# A Four-Helix Minibinder on a SnoaL-like Domain: Side Chains at the Interface

## The starting design and how it sits

The target is a SnoaL-like domain-containing protein from Alphaproteobacteria. The binder is a 75-residue minibinder built from four helices.

Target sequence: MATILETSVEADIRAISRIKGLYCDTIDRIIRDKQPGDEDILRSLFTEDAVIDFTLLDGNVHSGRDAIMTLFCETMPSVTGWMWHTVGAEVIDVEGDTAKGRWTLYAMALRRTDMSSPPFITYGRYMDEFRRENGVWRQSRLFVLNETKAAA

Starting binder sequence: SLTVAEVLDQVADEYGGNAAIAIATALDKIIDEENRRQGRDSKKGRAERRNKQEMTPENMAKFQAAVAEIEKAFQ

Predicted structure:
Amino acid sequence: MATILETSVEADIRAISRIKGLYCDTIDRIIRDKQPGDEDILRSLFTEDAVIDFTLLDGNVHSGRDAIMTLFCETMPSVTGWMWHTVGAEVIDVEGDTAKGRWTLYAMALRRTDMSSPPFITYGRYMDEFRRENGVWRQSRLFVLNETKAAA
Amino acid sequence: SLTVAEVLDQVADEYGGNAAIAIATALDKIIDEENRRQGRDSKKGRAERRNKQEMTPENMAKFQAAVAEIEKAFQ
């Protein structure tokens, strides 16, 4: 009897990898020049009870999908005019309807009022959790380990 | 007089963009709690409205409370 698990794990990994790519790309678009549908895309990436733990990045924890949407669609754009996220060193481990993923993170941002100023740079790692709900993978937890501060 | 946006911009210039986001987030949480206690909605457009306000003594107190929350998280 062939195991169904082997044929579905690669699809699960690809779906989770796509979620992380869309997270990075969609946030960057929202910050730079939000288009119709961008908020719906970003919202679809998270479980309703999702948590973004930025404790080590900025001292804040954003609990619930609505708080996460407020962060990226209201608060962050109010002070940031340009952003670029990149991720690497991807490791994804799937266990049934849950998964863990980790990535290295390099991000650049420009302040909204003077985009000619030097960019702000963040180095770190994503340590994320994912859950499959009704056949759809979503982020349930995102944690950023901030490993380096840019020198002023 | 300065607007809230101008003070947040000075934070970004002096302490970095992540500091400005952190303080803006904490400030918006204070504003949201005040609105909830007074029976007011809404979170939509709140950051844009906050940015246009002047740094009155009341807004400076909220800003200082937001800064204290962020400093406490890193202490």
């Amino acid at each position: 009897m062939a195991t169904i698990l082997e044929t579905s794990v690669e699809a699960d990994i690809r779906a989770i990898s796509r979620i992380k790519g869309l997270y990075c790309d969609t946030i960057d678009r929202i910050i730079r020049d939000k288009q119709p549908g961008d908020e719906d895309i970003l919202r679809s990436l998270f479980t309703e009870d999702a948590v973004i733990d930025f404790t080590l990045l900025d001292g804040n924890v954003h609990s619930g999908r609505d708080a996460i949407m407020t962060l990226f669609c209201e608060t962050m754009p109010s002070v940031t005019g340009w952003m670029w996220h990149t991720v690497g060193a991807e490791v994804i481990d799937v266990e049934g309807d849950t998964a863990k993923g980790r990535w290295t993170l390099y991000a650049m941002a420009l302040r909204r009022t003077d985009m000619s100023s030097p960019p702000f740079i963040t180095y770190g790692r994503y340590m994320d959790e994912f859950r499959r709900e009704n056949g759809v993978w979503r982020q349930s937890r995102l944690f950023v380990l901030n490993e380096t501060k840019a020198a002023a | 007089s300065l607007t809230v946006a101008e003070v947040l911009d000075q934070v970004a210039d002096e302490y970095g963009g992540n500091a400005a986001i952190a303080i803006a987030t904490a400030l918006d949480k204070i504003i949201d709690e005040e609105n909830r206690r007074q029976g007011r909605d809404s979170k939509k457009g709140r950051a844009e409205r906050r940015n246009k306000q002047e740094m009155t003594p009341e807004n400076m107190a909220k800003f200082q409370a937001a800064v204290a929350e962020i400093e406490k998280a890193f202490q």

Every structure described here is modelled, and every reported effect on binding rests on a computed estimate of the interface, not on an experiment.

In the starting design, binder helix 1 lies over a basic, polar patch of the target. Its D9 and D13 both form salt bridges with target R111, D9 also hydrogen-bonds to target T113, and L8 rests against target V79. Helix 2 runs along two target helices: binder N18 sits against target L57 and hydrogen-bonds to target T122, I21 meets target M76 and V79, A22 lies on target D58, and D28 hydrogen-bonds to target T75. Helix 3 places A47 against target E74, with R50 and N51 reaching target S78. Near the end of helix 4, A73 and F74 cover target G59.

Each variant below is compared with the parent, meaning the best design so far.

## The start of helix 2 and the start of helix 3

With N18W, the binder is predicted to hold the target far more firmly. Asparagine 18 touches target L57 and hydrogen-bonds to target T122. Tryptophan keeps that hydrogen bond and spreads over target F54, L57, D58 and M76, while binder T25 and A73 lose their contacts with target N60 and G59. The likely reason is the large aromatic surface now facing nonpolar target side chains. N18W is carried forward.

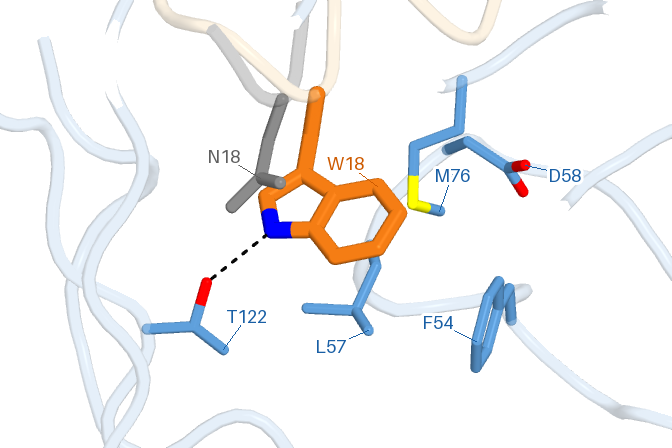
Close-up of N18W, with the old side chain in gray, the new one in orange and target residues F54, L57, D58, M76 and T122 in blue. In every panel, a dashed line is a polar contact in that particular model; the discussion ignores those that don't recur across predictions.

With A47P, the predicted affinity of the binder for the target falls. Residue 47 opens helix 3 and rests against target E74 both before and after the edit. What disappears is a neighboring contact, the hydrogen bond from the backbone of binder G45 to target E74. Proline is bulkier and more rigid than alanine, so it may disturb this tight stretch. The parent keeps A47.

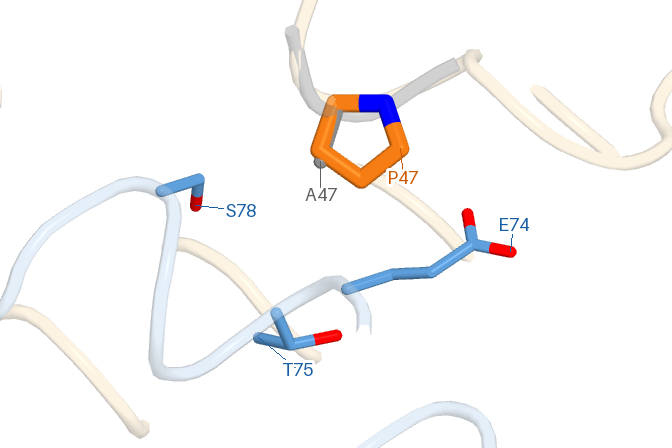
Close-up of A47P, with target residues E74, T75 and S78.

## Helix 1 over the arginines, and the end of helix 4

In this binder, D9L together with K43R is predicted to reduce binding sharply. Aspartate 9 holds target R111 through a salt bridge and target T113 through a hydrogen bond; leucine keeps only a nonpolar contact with T113. In the loop before helix 3, K43 grazes target E74, and its arginine replacement makes no steady contact. Losing a negative charge beside a target arginine probably matters, but the edits are made together and their shares cannot be separated. Neither is kept.

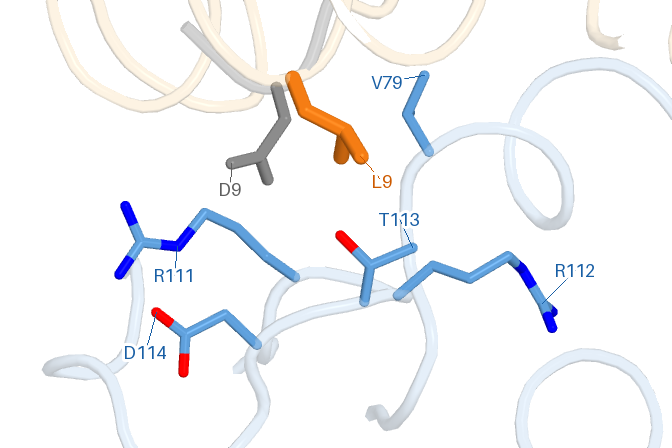
Close-up of D9L, with target residues V79, R111, R112, T113 and D114.

According to the prediction, the A73S variant binds the target no differently from the parent. Position 73 lies near the end of helix 4, where alanine only brushes target G59, and serine does the same. A small side chain replaces another small one at the margin of the interface, so little is expected to change. The parent retains A73.

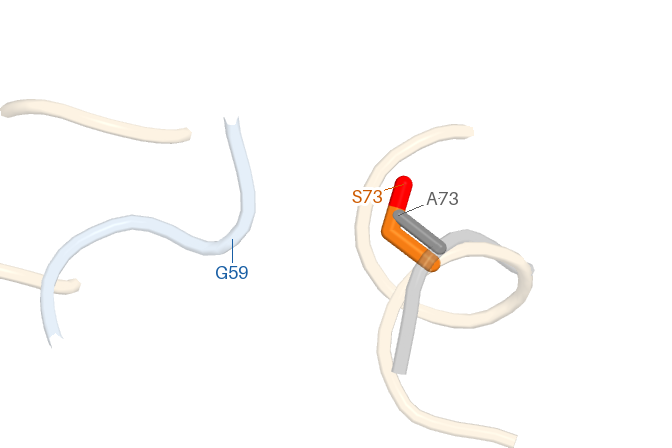
Close-up of A73S, with target residue G59.

The predicted effect of D13G is neutral for binding. Aspartate 13, one helical turn after D9, forms a salt bridge with target R111; glycine has no side chain to replace it and merely skims that arginine. Binder D9 still pairs with target R111, which may make the second acid partly redundant in this parent. D13 stays.

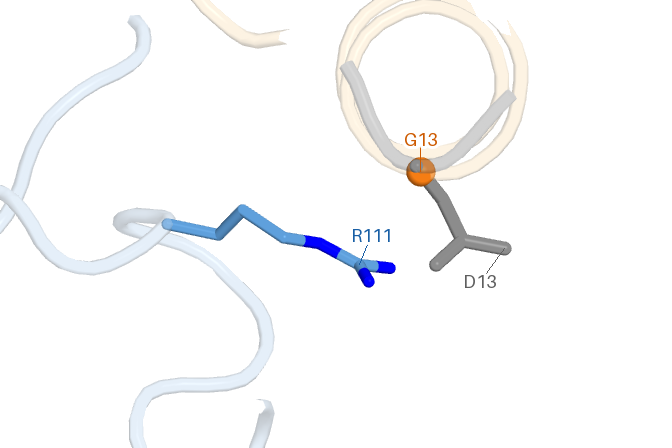
Close-up of D13G, with target residue R111.

## Positions 9 and 18 together

What D9E and W18F produce together, where the target is concerned, is tighter predicted binding. Aspartate 9 pairs with target R111 and hydrogen-bonds to T113, whereas glutamate 9 forms its salt bridge with target R112. Phenylalanine 18 stays on target F54, L57 and D58 but gives up tryptophan's contact with M76 and its hydrogen bond to T122. Around them, binder V11 and A12 settle on target V79, and the backbone of A12 hydrogen-bonds to target R111, while L8 leaves V79 and D13 leaves R111. Glutamate's longer side chain may favor this new arrangement, though this variant alone cannot divide the credit. Both edits are carried forward.

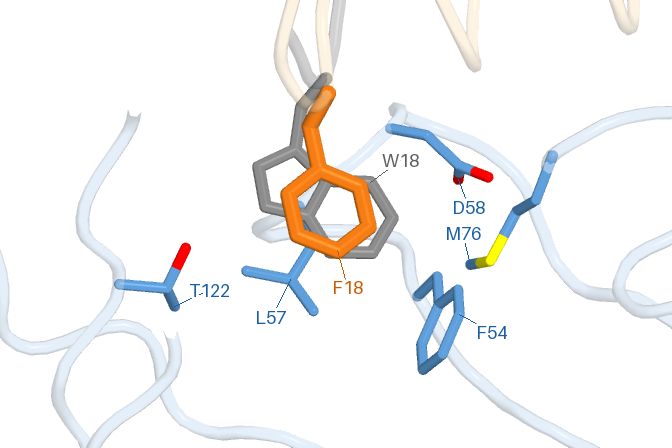
Close-up of W18F, with target residues F54, L57, D58, M76 and T122.

With F18W, which restores tryptophan while leaving E9 in place, the binder is predicted to hold the target less firmly. Tryptophan regains target M76 and the hydrogen bond to T122, and adds F120. The binder shifts on the target, however: V11 and A12 leave V79, and the A12 backbone loses its hydrogen bond to R111. The bulkier ring may not suit the placement that accompanies E9, since the local contacts by themselves would suggest a gain. F18 remains in the parent.

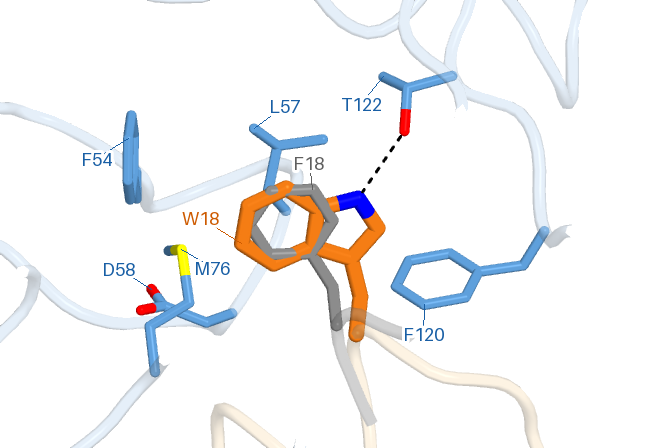
Close-up of F18W, with target residues F54, L57, D58, M76, F120 and T122.

## The turn between helices 1 and 2, and its surroundings

With G16Q and F74N, the predicted affinity stays where it was. Glycine 16, in the loop joining helices 1 and 2, grazes target R111 and F120; glutamine rests more fully on F120, and binder F18 also reaches that residue. At the far end of helix 4, F74 lightly touches target L57, D58 and K149, while asparagine keeps only the brush with K149. A small gain at one site may offset a small loss at the other, but the pair does not show this directly. The parent keeps G16 and F74.

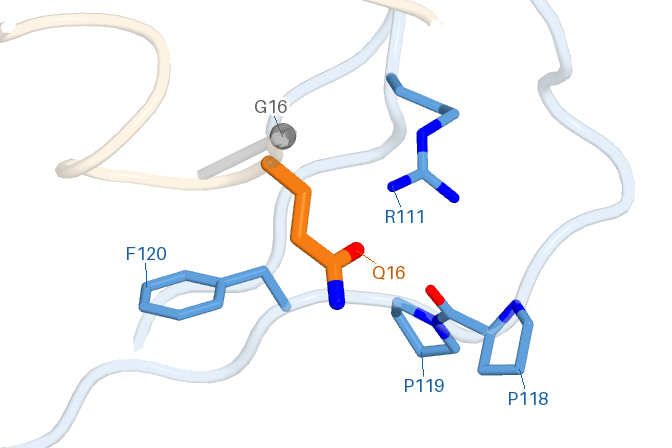
Close-up of G16Q, with target residues R111, P118, P119 and F120.

In this binder, Y15L combined with A24V is not predicted to alter binding. At the end of helix 1, the backbone of Y15 hydrogen-bonds to target R111; with leucine there, only a light touch remains. In helix 2, A24 skims target T75, S78 and V79, while valine sits firmly on T75. Binder I21 and F74 gain contact with target D58, but V11 and A12 lose contacts with V79, R111 and T113. These changes may balance, and the contacts do not settle the matter. Neither edit is kept.

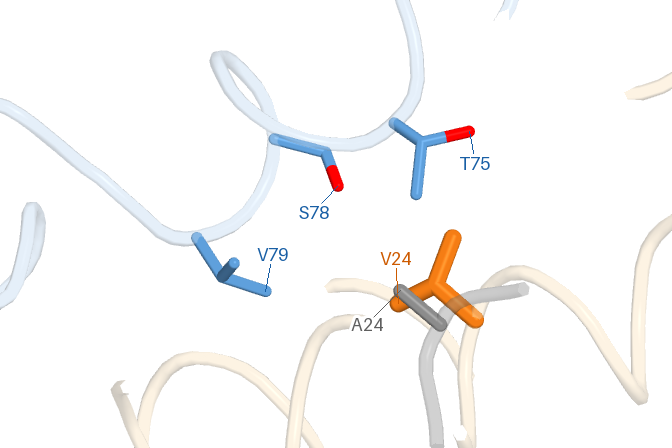
Close-up of A24V, with target residues T75, S78 and V79.

## The acids of helix 1 and the foot of helix 3

According to the prediction, the E9D variant binds the target far worse than the parent. Glutamate 9 forms a salt bridge with target R112. The shorter aspartate switches to target R111 and also engages T113, much as D9 does in the starting design. Binder V11 and A12 leave target V79, and the A12 backbone loses its hydrogen bond to R111. Side-chain length probably decides which arginine is reached, but the contacts do not account for the size of the loss. E9 stays.

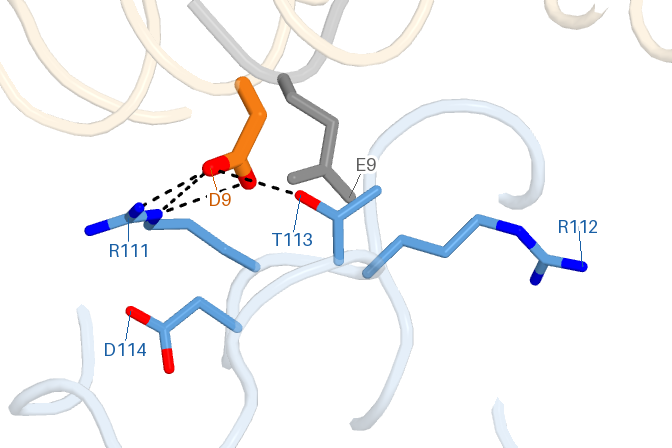
Close-up of E9D, with the old binder laid onto the new pose and target residues R111, R112, T113 and D114.

The predicted effect of A47T is strongly unfavorable for binding. In the parent, A47 rests on target E74. With threonine, the model finds no placement of the binder that can be trusted, so there are no new contacts to interpret. Threonine, like proline, is bulkier than alanine, which suggests limited room here. A47 is retained.

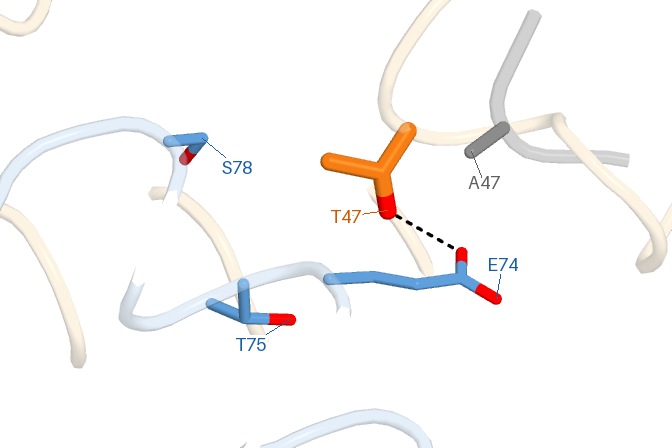
Close-up of A47T, with target residues E74, T75 and S78.

What D13V produces, where the target is concerned, is much weaker predicted binding. In the current parent, D13 engages target T113 through hydrogen bonds from both its side chain and its backbone, rather than pairing with R111 as it does at the start. Valine lies against R111 instead, and V11 and A12 again give up V79. Valine's side chain cannot hydrogen-bond, a loss that plausibly counts for more now that D13 is serving T113. D13 stays in the parent.

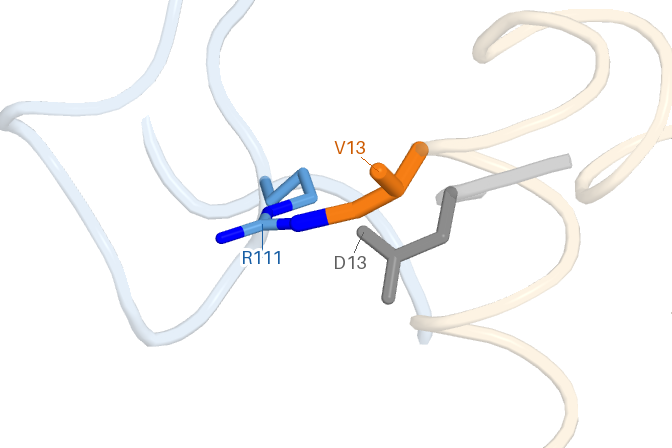
Close-up of D13V, with the old binder laid onto the new pose and target residue R111.

## Along helix 2 and back to the turn

With A22T, the binder is predicted to hold the target less firmly. Alanine 22 lies against target D58 in the middle of helix 2. Threonine leaves D58 and only skims target V79; binder F74 moves onto D58, while the D13 side chain loses its hydrogen bond to target T113. The larger, polar side chain probably fits this close contact less well than alanine. A22 is kept.

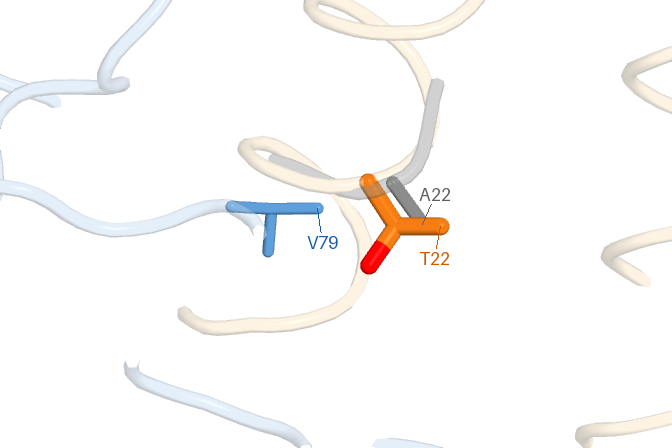
Close-up of A22T, with the old binder laid onto the new pose and target residue V79.

With D13T and G17L, the predicted affinity falls. Threonine 13 trades the contacts with target T113 for a hydrogen bond to target R111. In the turn, G17 scarcely meets target F120, whereas leucine covers V79, T80 and F120. The binder shifts, and V11 and A12 lose their places on V79. Replacing an acid near target arginines may contribute, but the two edits cannot be told apart. The parent keeps D13 and G17.

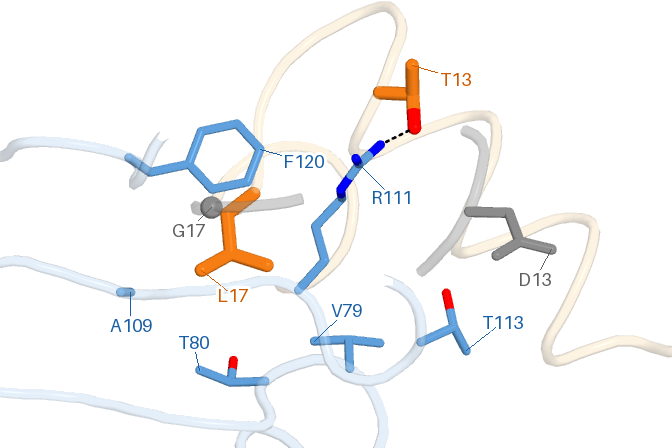
Close-up of G17L and D13T, with target residues V79, T80, A109, R111, T113 and F120.

In this binder, E9Y is predicted to reduce binding sharply. Glutamate 9 makes a salt bridge with target R112. With tyrosine, no dependable placement emerges, so its contacts cannot be read. Tyrosine is normally uncharged and cannot replace that salt bridge, a plausible part of the loss. E9 remains.

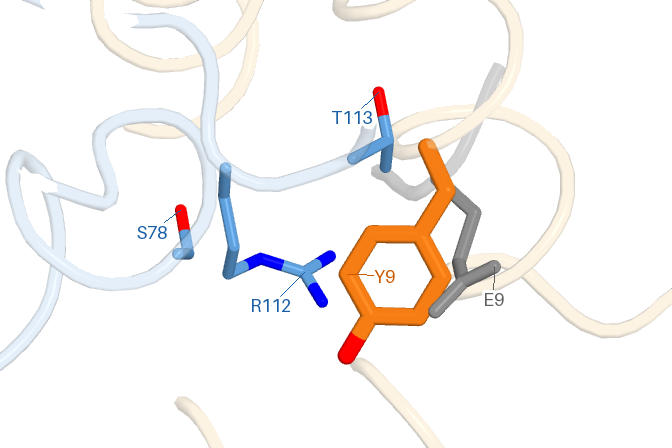
Close-up of E9Y, with the variant laid onto the earlier design's pose and target residues S78, R112 and T113.

According to the prediction, the D28F variant binds the target better than the parent. Aspartate 28, near the end of helix 2, hydrogen-bonds to target T75. Phenylalanine gives up that bond and rests on target E74 and T75. Binder I21 and F74 gain contact with target D58, and R46 hydrogen-bonds to target T70, while K29 loses a hydrogen bond to N60. Removing a negative charge close to acidic E74 may help. D28F is carried forward.

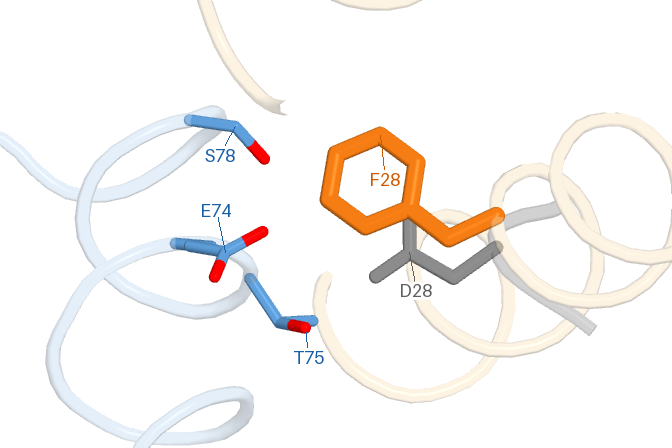
Close-up of D28F, with target residues E74, T75 and S78.

## The final design

The D28F variant is the overall best, and its predicted binding is far stronger than that of the starting design. It differs from the start by D9E, N18F (reached through tryptophan) and D28F.

Final binder sequence: SLTVAEVLEQVADEYGGFAAIAIATALFKIIDEENRRQGRDSKKGRAERRNKQEMTPENMAKFQAAVAEIEKAFQ

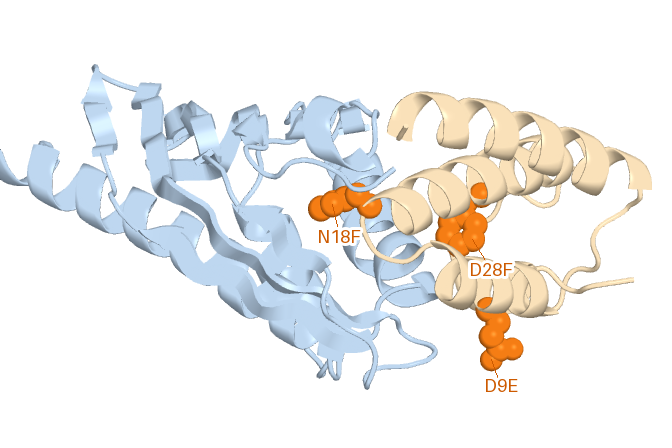
The whole final complex, with the target in pale blue, the binder in pale orange and the side chains that differ from the start as orange spheres.

## What this target wants from a binder

The predictions favor an aromatic side chain at binder position 18, over target F54, L57 and D58. Tryptophan greatly improves on asparagine beside D9, but phenylalanine is preferred once E9 is present. Position 9 wants an acid facing the target's arginines. With F18, glutamate is strongly preferred to aspartate; tyrosine fares badly, as does leucine, though leucine is tested only alongside K43R. Positions 9 and 18 are therefore best chosen together.

Position 13 depends on its surroundings. Glycine is tolerated in an earlier parent, but with E9 and F18 in place, aspartate engages target T113 and valine is costly. Threonine also accompanies a loss, although G17L shares that variant.

Small alanines suit positions 22 and 47, against target D58 and E74; the larger replacements tried there all weaken predicted binding. At position 28, phenylalanine is favored over aspartate beside E74. In the final model, binder K43, R46 and R50 form salt bridges with target D66 and E74, a sensible match of charge that no variant tests cleanly.

The edges are more forgiving: A73S changes little, as do the paired edits at 16 with 74 and at 15 with 24. What the predictions advise against is removing the acid at 9, adding bulk at 22 or 47, and judging an edit by its new contacts alone, since several variants gain contacts locally while losing those of V11 and A12.